# Mutating a minibinder against a Tir chaperone family protein

The target is a Tir chaperone family protein from Janthinobacterium agaricidamnosum.

Target sequence: MNNTQFAYLMNALLQNLKIAAPGNLNQKVCTVNFNQQLSIHFVHHSPGFVDVICEAGILSAPNSAIVLRELLALNSLDGDAWPISVTLHNASNNLVVWSRQELAKLDVSTLLEVVRYIHAKAAMVRLHVEKTLALGEARKSSTMFRMAQLNRNVNK

Starting binder sequence: QKPVLFLALLFDDELYELIEKLYDVVRENKGDEAEEKLEEVLIDFFKKNPKFKGYSEEELKEFVKPMIRWAKQLFRH

Predicted complex (target, then binder):
């Protein structure tokens, strides 16, 4: 019943995206690879629900506290029709953008909108992390240069 | 074995270029001016997409509101 709705929605999604369906969509997981760098995972582990999941990159050590604070703020109440969460998969240190959807209320048009929102949010998270990392590296280089200049002046 | 652990590497080039433009808008503008420019950029992008051709301007404005909020929250100074 819920497995049937999940399989129906996955087939309809794949047809809409013009992607050849696998010969067997009885699985509880469907992964769509849009290119080498973008995959969306559809996970039907809970009865009546599907989790739509996109990975948004590995959280690096520099400036991770700043990123985590900003991501927590992004998870605050914002008035969306359905919540889209940003979480850290602790074991892999991978940022994950996801939303849980109720299968009974879901049609292919809404599922496509969910996929587009998930994709856009993951893109924003990834760019934010990249820009924050670049700022952290620039700050480290400036500190090292300043210390080298200070050391040179002392030896004079 | 966990499917949620698949590694995503990068985005569609068109979406990435859009997101970089949103980043620049937030960095170059403040408050309500940034919000107005974000809306303009997003509506223009989606109007050009044939899959959104059936959307009215009011529907597009509602559709992009979450993206405006996310960009303002993430890309501020």
């Amino acid at each position: 019943m819920n497995n049937t709705q999940f399989a129906y929605l996955m087939n309809a999604l794949l047809q809409n995206l013009k992607i050849a369906a696998p010969g067997n969509l009885n699985q509880k997981v469907c992964t769509v690879n849009f290119n080498q760098q973008l995959s969306i995972h559809f996970v039907h582990h809970s009865p009546g629900f599907v989790d739509v999941i996109c990975e948004a990159g590995i959280l690096s050590a520099p400036n991770s506290a700043i990123v985590l604070r900003e991501l927590l703020a992004l998870n605050s109440l914002d008035g969306d029709a359905w919540p889209i969460s940003v979480t850290l998969h602790n074991a892999s240190n991978n940022l994950v953008v996801w939303s849980r959807q109720e299968l009974a209320k879901l049609d292919v048009s809404t599922l496509l909108e969910v996929v587009r929102y998930i994709h856009a949010k993951a893109a924003m998270v990834r760019l934010h992390v990249e820009k924050t990392l670049a700022l952290g590296e620039a700050r480290k280089s400036s500190t090292m240069f300043r210390m080298a200049q200070l050391n040179r002046n002392v030896n004079k | 074995q966990k499917p949620v652990l698949f590694l995503a590497l990068l985005f569609d080039d068109e979406l990435y270029e859009l997101i970089e433009k949103l980043y620049d808008v937030v960095r170059e503008n403040k408050g309500d001016e940034a919000e107005e420019k974000l809306e303009e950029v997003l509506i223009d992008f989606f109007k050009k997409n044939p899959k959104f051709k059936g959307y009215s301007e009011e529907e597009l404005k509602e559709f992009v509101k979450p993206m405006i909020r996310w960009a303002k929250q993430l890309f501020r100074h």

All structures and binding outcomes here are computed, not measured.

## Candidate 1

Problem: In the starting design, the first template, binder Gln73 touches target Ala73 and Leu74, while binder Leu74 rests on target Leu74, Met124, Val125 and His128. Binder Phe11 grazes the target, and Leu5 has no steady partner. Does Leu5Ile/Phe11Leu/Gln73Met/Leu74Gly qualify as an improvement?

Solution: It doesn't; predicted binding drops sharply, and no reliable pose emerges. Glycine probably empties a hydrophobic contact and loosens the binder's third helix, though no mutation is tested alone.

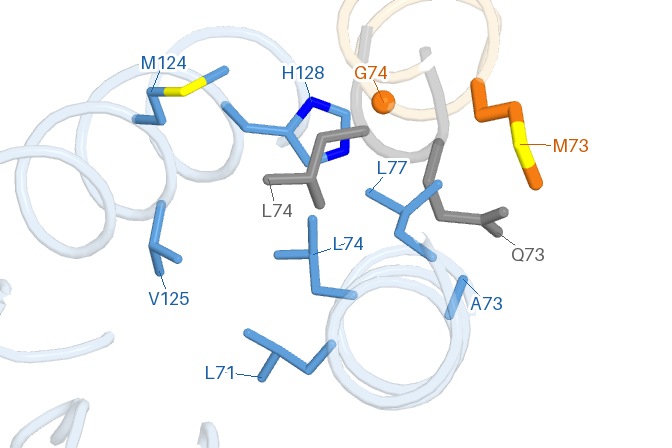
Leu74Gly and Gln73Met near target Leu74, Met124 and His128, with old side chains gray, new ones orange and target residues blue. Only one of the repeated predictions is pictured each time, with dashes for its possible hydrogen bonds; the discussion ignores those that don't recur across predictions.

## Candidate 2

Problem: Binder Trp70 lies against target Leu74, Ile84, Tyr117, Lys121 and Met124, and binder Leu15 against target His119 and Ala123. Positions 7 and 8 lack steady contacts. Does Leu7Asp/Ala8Asp/Leu15Thr/Trp70Arg affect binding?

Solution: It seems to: modelled binding weakens greatly, and the binder's placement becomes uncertain. Charged arginine is likely a poor substitute for a broad ring in this mostly nonpolar site.

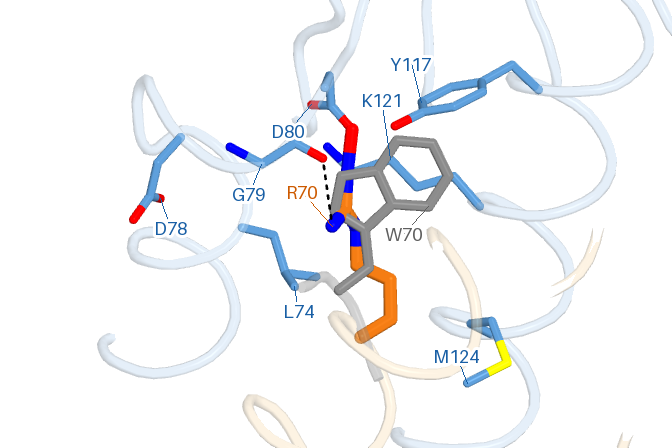
Trp70Arg beside target Leu74, Tyr117, Lys121 and Met124.

## Candidate 3

Problem: Binder Val4 and Leu5, in the N-terminal loop, make no lasting target contact. Would Val4Arg/Leu5Lys make binding worse or better?

Solution: Neither, by prediction, so the template stays. The pose shifts, but neither new side chain engages the target, which may explain the tolerance.

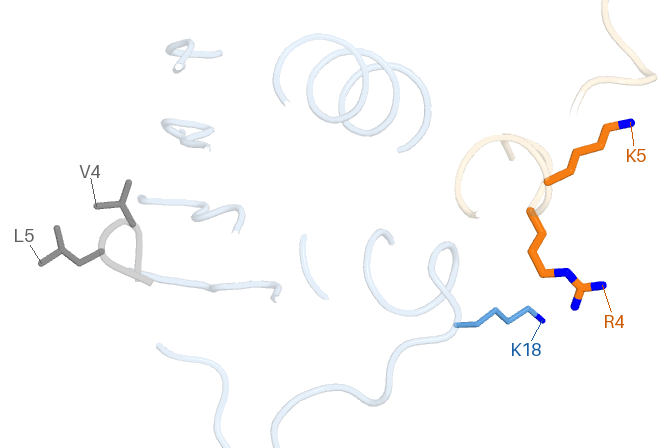
Val4Arg and Leu5Lys near target Lys18, with the old binder laid onto the new pose.

## Candidate 4

Problem: Binder Tyr23, in the first helix, touches target Leu127 and Lys131, while binder Phe6 has no steady partner. Does Phe6Glu/Tyr23Phe send binding up or down, or leave it flat?

Solution: Predicted binding is flat, and the template stays. Binder Phe23 keeps the contact with target Lys131, though not Leu127, suggesting that the hydroxyl is dispensable.

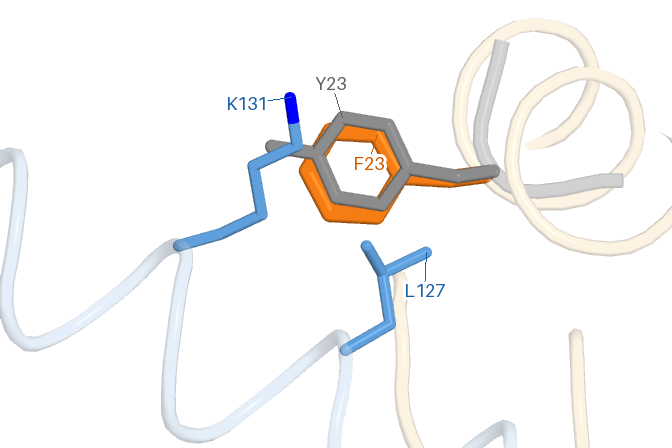
Tyr23Phe beside target Leu127 and Lys131.

## Candidate 5

Problem: Binder Arg69 forms a salt bridge with target Asp80, binder Phe75 covers target Met124, Leu127 and His128, and binder Leu10 grazes target Leu38. Is binding lower or higher after Leu10Val/Arg69Asn/Phe75Leu?

Solution: It is predicted to be lower, with no dependable pose. Losing the charge pair, the aromatic surface or both could be responsible.

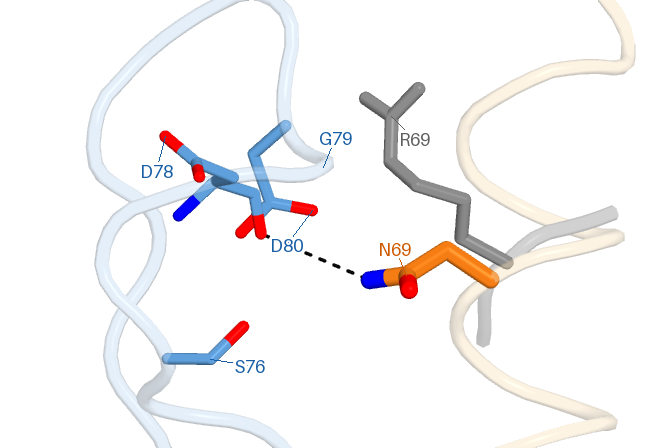
Arg69Asn near target Asp78 and Asp80.

## Candidate 6

Problem: Binder Leu15 meets target His119 and Ala123, and binder Pro66 meets target Tyr117. What would you anticipate from Leu15Gln/Pro66Trp?

Solution: A large decline in computed binding, with the pose unresolved. Glutamine may be too polar for its site, and tryptophan too bulky for the space proline fills.

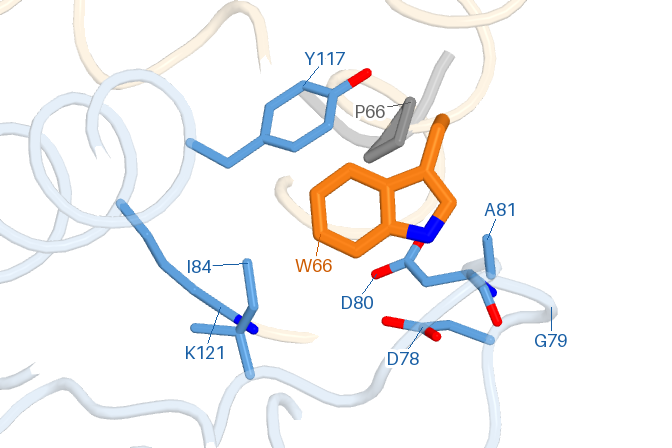
Pro66Trp near target Asp80 and Tyr117, with the variant laid onto the template's pose.

## Candidate 7

Problem: Binder Leu74 occupies the patch around target Val125. In the binder's loop, Leu10 and Phe11 brush the target, while Leu5 is unengaged. If only improvements are worth keeping, does Leu5Gln/Leu10Gly/Phe11Trp/Leu74Tyr qualify?

Solution: It doesn't; predicted binding goes down, and no trustworthy pose results. Tyrosine may fit poorly where leucine sits, although the loop mutations could contribute.

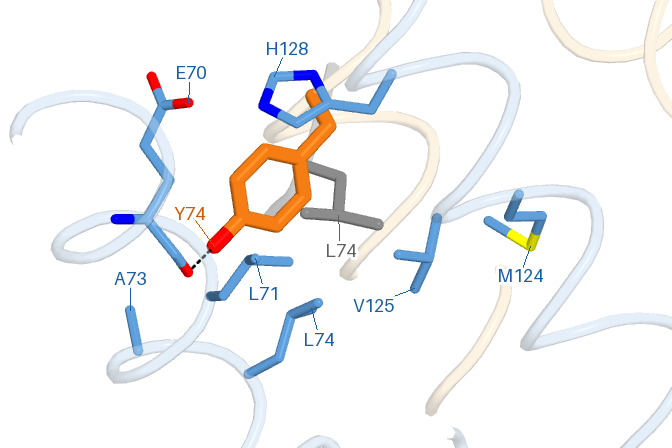
Leu74Tyr among target Leu74, Val125 and His128.

## Candidate 8

Problem: Binder Ile19 contacts target Ala123, Met124 and Leu127, and binder Leu74 shares that Met124. Binder Phe52 meets target Arg116, and binder Phe11 grazes target Asn35 and His119. Does Phe11Trp/Ile19Thr/Phe52Leu/Leu74Gln affect binding?

Solution: It seems to: computed binding weakens severely, leaving no clear pose. Threonine and glutamine both bring polar groups to the surface around target Met124, a plausible cause.

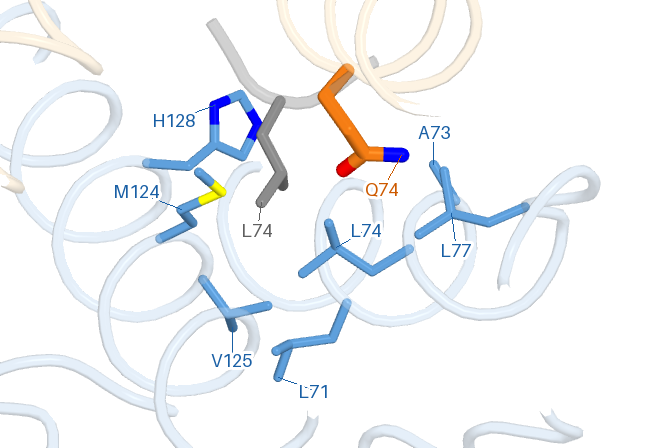
Leu74Gln beside target Leu74, Met124 and Val125.

## Candidate 9

Problem: Binder Phe63 rests on target Tyr117 and makes a backbone hydrogen bond to it, while binder Asn49 has no steady partner. Would Asn49Met/Phe63Ile make binding worse or better?

Solution: Better, by prediction, and this becomes the template. Neither new residue holds a steady contact. The pose shifts, bringing binder Phe11 onto target Arg116 and His119 and parting binder Leu15 from target Ala123. The contacts do not clearly explain the gain.

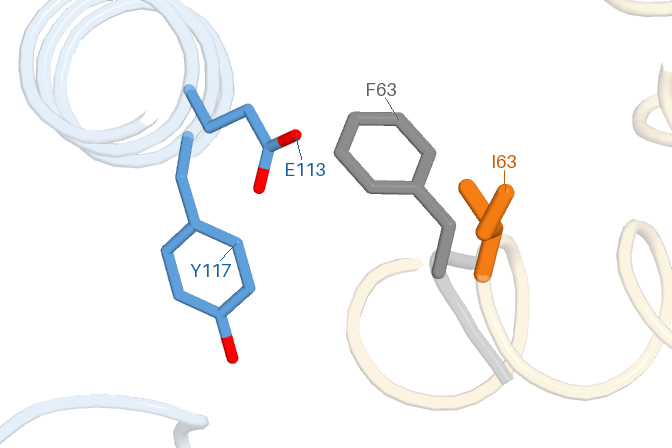
Phe63Ile near target Glu113 and Tyr117.

## Candidate 10

Problem: Binder Trp70 fills its site by target Tyr117 and now hydrogen-bonds to target Asp80. Binder Lys51 lies near target Arg116, binder Ala71 grazes target Met124, and binder Gln73 touches target Ala73 and Leu74. Is binding up, down or flat with Lys51Glu/Trp70His/Ala71Gly/Gln73Arg?

Solution: Far down in the prediction, without a reliable pose. A smaller ring and a helix-weakening glycine probably outweigh any benefit from reversing the charge at 51.

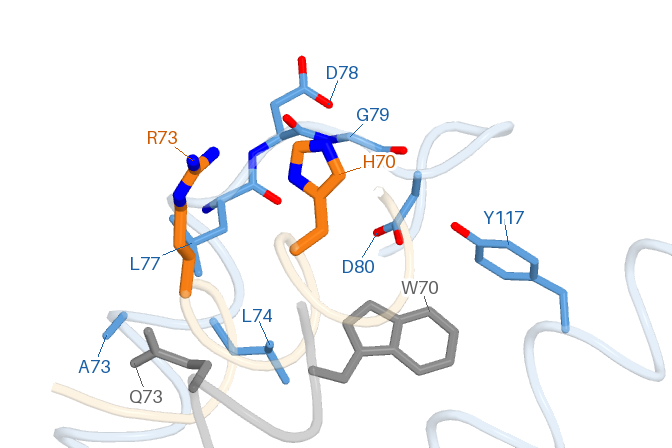
Trp70His and Gln73Arg near target Leu74, Asp80 and Tyr117, with the variant laid onto the template's pose.

## Candidate 11

Problem: Binder Pro66, Met67 and Arg69 contact target Tyr117, Met124 and Gly79, respectively. Is binding lower or higher after Pro66Leu/Met67Ile/Arg69Ser?

Solution: Much lower, as modelled, and the placement is uncertain. Serine likely cannot reach the target's acidic loop, and the two branched side chains may disturb how the third helix sits.

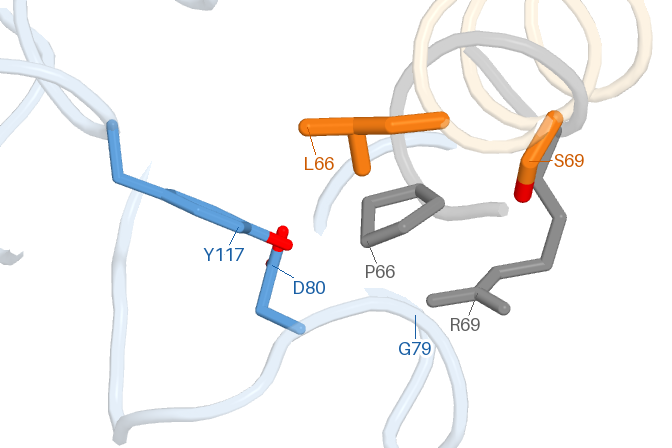
Arg69Ser and Pro66Leu beside target Gly79, Asp80 and Tyr117.

## Candidate 12

Problem: Binder Lys51 sits close to target Arg116, and binder Pro3 makes no lasting contact. What would you anticipate from Pro3Asn/Lys51Ser?

Solution: An improvement in predicted binding, giving a new template. Binder Ser51 only brushes target Arg116, and Asn3 stays unengaged. In the shifted pose, binder Phe52 settles against that arginine and binder Tyr16 hydrogen-bonds to target Arg126. Relief of repulsion between positive charges is a likely reason, though the mutations are not separated.

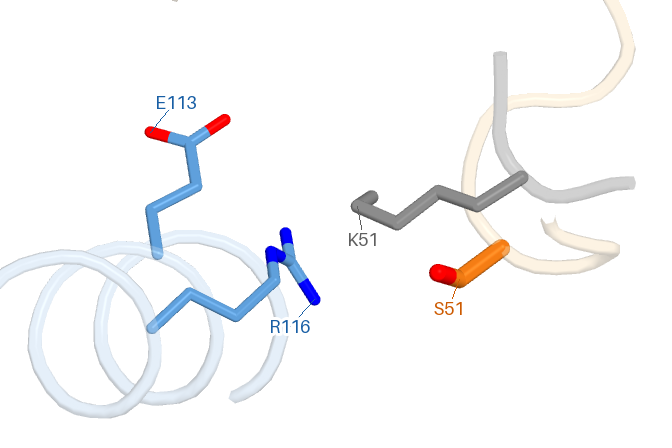
Lys51Ser near target Glu113 and Arg116.

## Candidate 13

Problem: Binder Val4 now touches target Lys18 and Ile19, and binder Ala8 touches target Phe34. Binder Ser51 grazes target Arg116, and binder Leu74 still meets target Val125 and its neighbors. Does Val4Ile/Ala8Pro/Ser51Gln/Leu74Phe qualify as an improvement?

Solution: It doesn't; computed binding falls steeply, with no dependable pose. Position 74 may need leucine's shape as well as its hydrophobicity, though proline could also distort the loop.

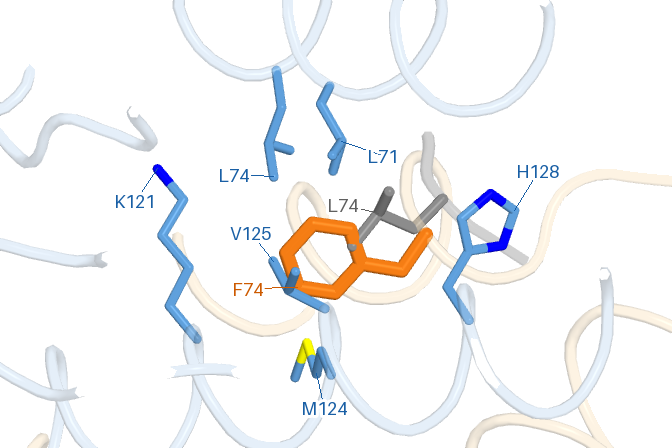
Leu74Phe near target Met124, Val125 and His128, with the variant laid onto the template's pose.

## Candidate 14

Problem: Binder Ala8 lies on target Phe34, and binder Phe75 on target Met124, Leu127 and His128. Does Ala8Gly/Phe75Ala affect binding?

Solution: It seems to: predicted binding weakens greatly, and the pose is unresolved. Both mutations remove nonpolar surface, with the phenyl ring probably the larger loss.

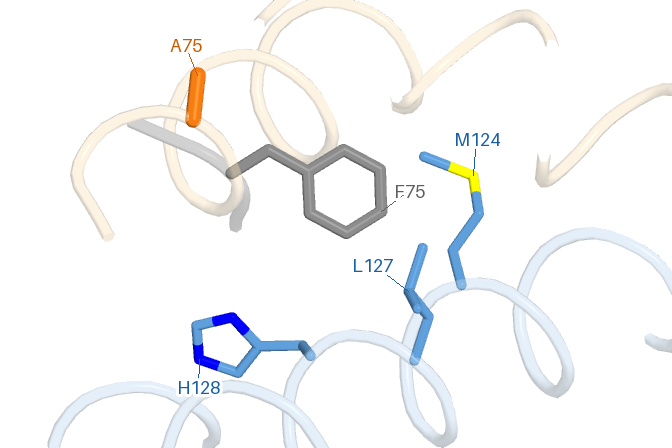
Phe75Ala beside target Met124, Leu127 and His128.

## Candidate 15

Problem: Binder Ile63 now makes a backbone hydrogen bond to target Tyr117, while binder Gln1, Lys2 and Lys21 lack steady partners. Would Gln1Ser/Lys2Tyr/Lys21Glu/Ile63Phe make binding worse or better?

Solution: Better, as modelled, and this becomes the template. The pose shifts, and the restored Phe63 lies against target Glu113, Arg116 and Tyr117. Binder Tyr2 reaches target His45, and binder Met49 and Tyr55 engage target Arg116 and Glu113, respectively. The added packing may help, but candidate 9 improves while losing Phe63, so the ring's value may depend on its surroundings.

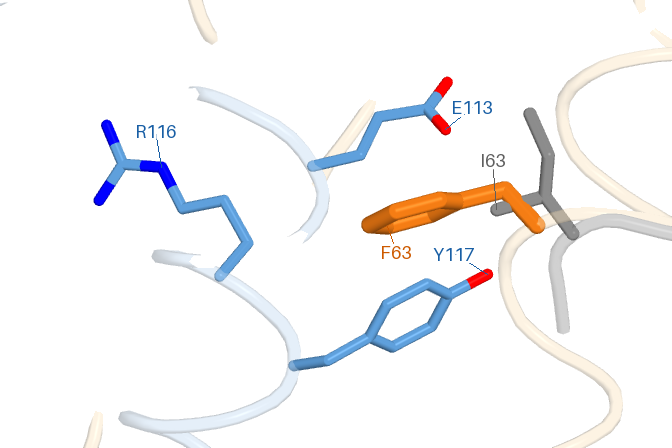
Ile63Phe beside target Glu113, Arg116 and Tyr117.

## Candidate 16

Problem: Binder Tyr16 touches target Leu38, Ala123 and Arg126. Binder Leu5 meets target Pro22 and Leu25 and pairs backbones with target Thr31, while binder Val4 grazes target Val29. Is binding up, down or flat with Val4Ala/Leu5Pro/Tyr16Glu?

Solution: Up, by prediction, and all three mutations join the template. Binder Glu16 hydrogen-bonds to target Asn35 and still touches Leu38, while binder Ala4 and Pro5 largely disengage. Binder Ser51 gains a hydrogen bond to target Asn16. The new polar contacts may outweigh the lost packing.

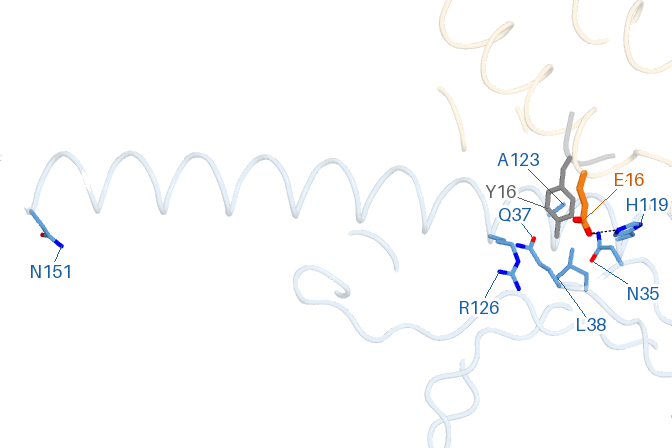
Tyr16Glu near target Asn35, Leu38 and Arg126.

## Candidate 17

Problem: Binder Glu20 touches target Leu127, binder Leu10 touches target Asn35, and binder Leu9 brushes target Ile19 and Asn33. Is binding lower or higher after Leu9Met/Leu10Thr/Glu20Trp?

Solution: Predicted binding is much lower. Binder Trp20 spans target Leu127 and Lys131, and binder Met9 takes over target Asn35 as Thr10 lets go. The pose shifts, however, and binder Phe46, Ser51 and Phe63 lose target Arg116, Asn16 and Glu113, respectively, which may cost more than tryptophan adds.

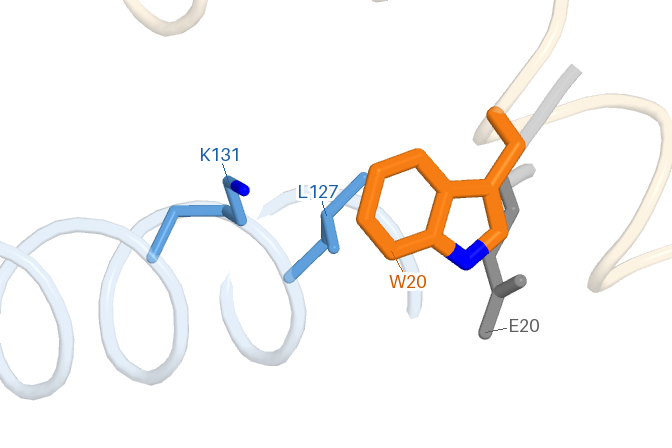
Glu20Trp beside target Leu127 and Lys131.

## Candidate 18

Problem: Binder Phe52 rests on target Arg116, and binder Arg76 has no steady partner. What would you anticipate from Phe52Trp/Arg76Ser?

Solution: A large decline in computed binding. Binder Trp52 touches target Glu113 and Arg116, while Ser76 stays unengaged. Binder Tyr55 and Met67 lose their packing on those target residues, so the bigger ring may crowd its neighbors, though the contacts hardly explain so large a drop.

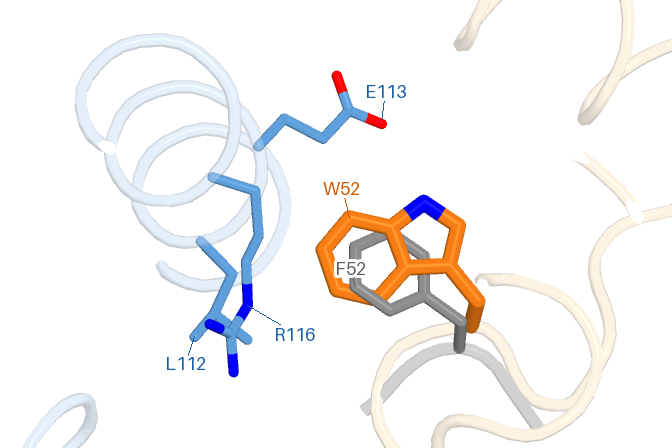
Phe52Trp near target Leu112, Glu113 and Arg116.

## What this target wants from a binder

The best design is candidate 16, predicted to bind far better than the start. It carries Gln1Ser/Lys2Tyr/Pro3Asn/Val4Ala/Leu5Pro/Tyr16Glu/Lys21Glu/Asn49Met/Lys51Ser.

Final sequence: SYNAPFLALLFDDELEELIEELYDVVRENKGDEAEEKLEEVLIDFFKKMPSFKGYSEEELKEFVKPMIRWAKQLFRH

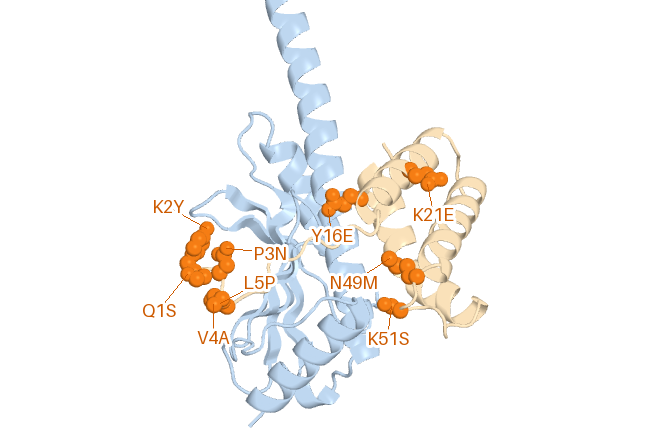
The final complex, with the target pale blue, the binder pale orange and side chains that differ from the start as orange spheres.

The predictions favor a hydrophobic face against the target helix from Tyr117 to His128 and nearby target Leu74. Binder Trp70, Leu74 and Phe75 form its center, supported by nonpolar Leu15, Ile19, Pro66 and Met67. Position 23 accepts tyrosine or phenylalanine.

At the edges, they favor binder Arg69 facing target Asp78 and Asp80, and hydrogen bonds from binder Glu16 and Tyr55 to target Asn35 and Glu113. Target Arg116 appears to suit packing from binder Phe46, Met49 and Phe52, a salt bridge from Asp13, and a small neutral residue at 51 in place of lysine.

Because mutations come in groups, individual lessons remain inferences. The predictions argue against making the central residues smaller or more polar, shortening binder Arg69, putting a ring at 74, or adding tryptophan at 20, 52 or 66.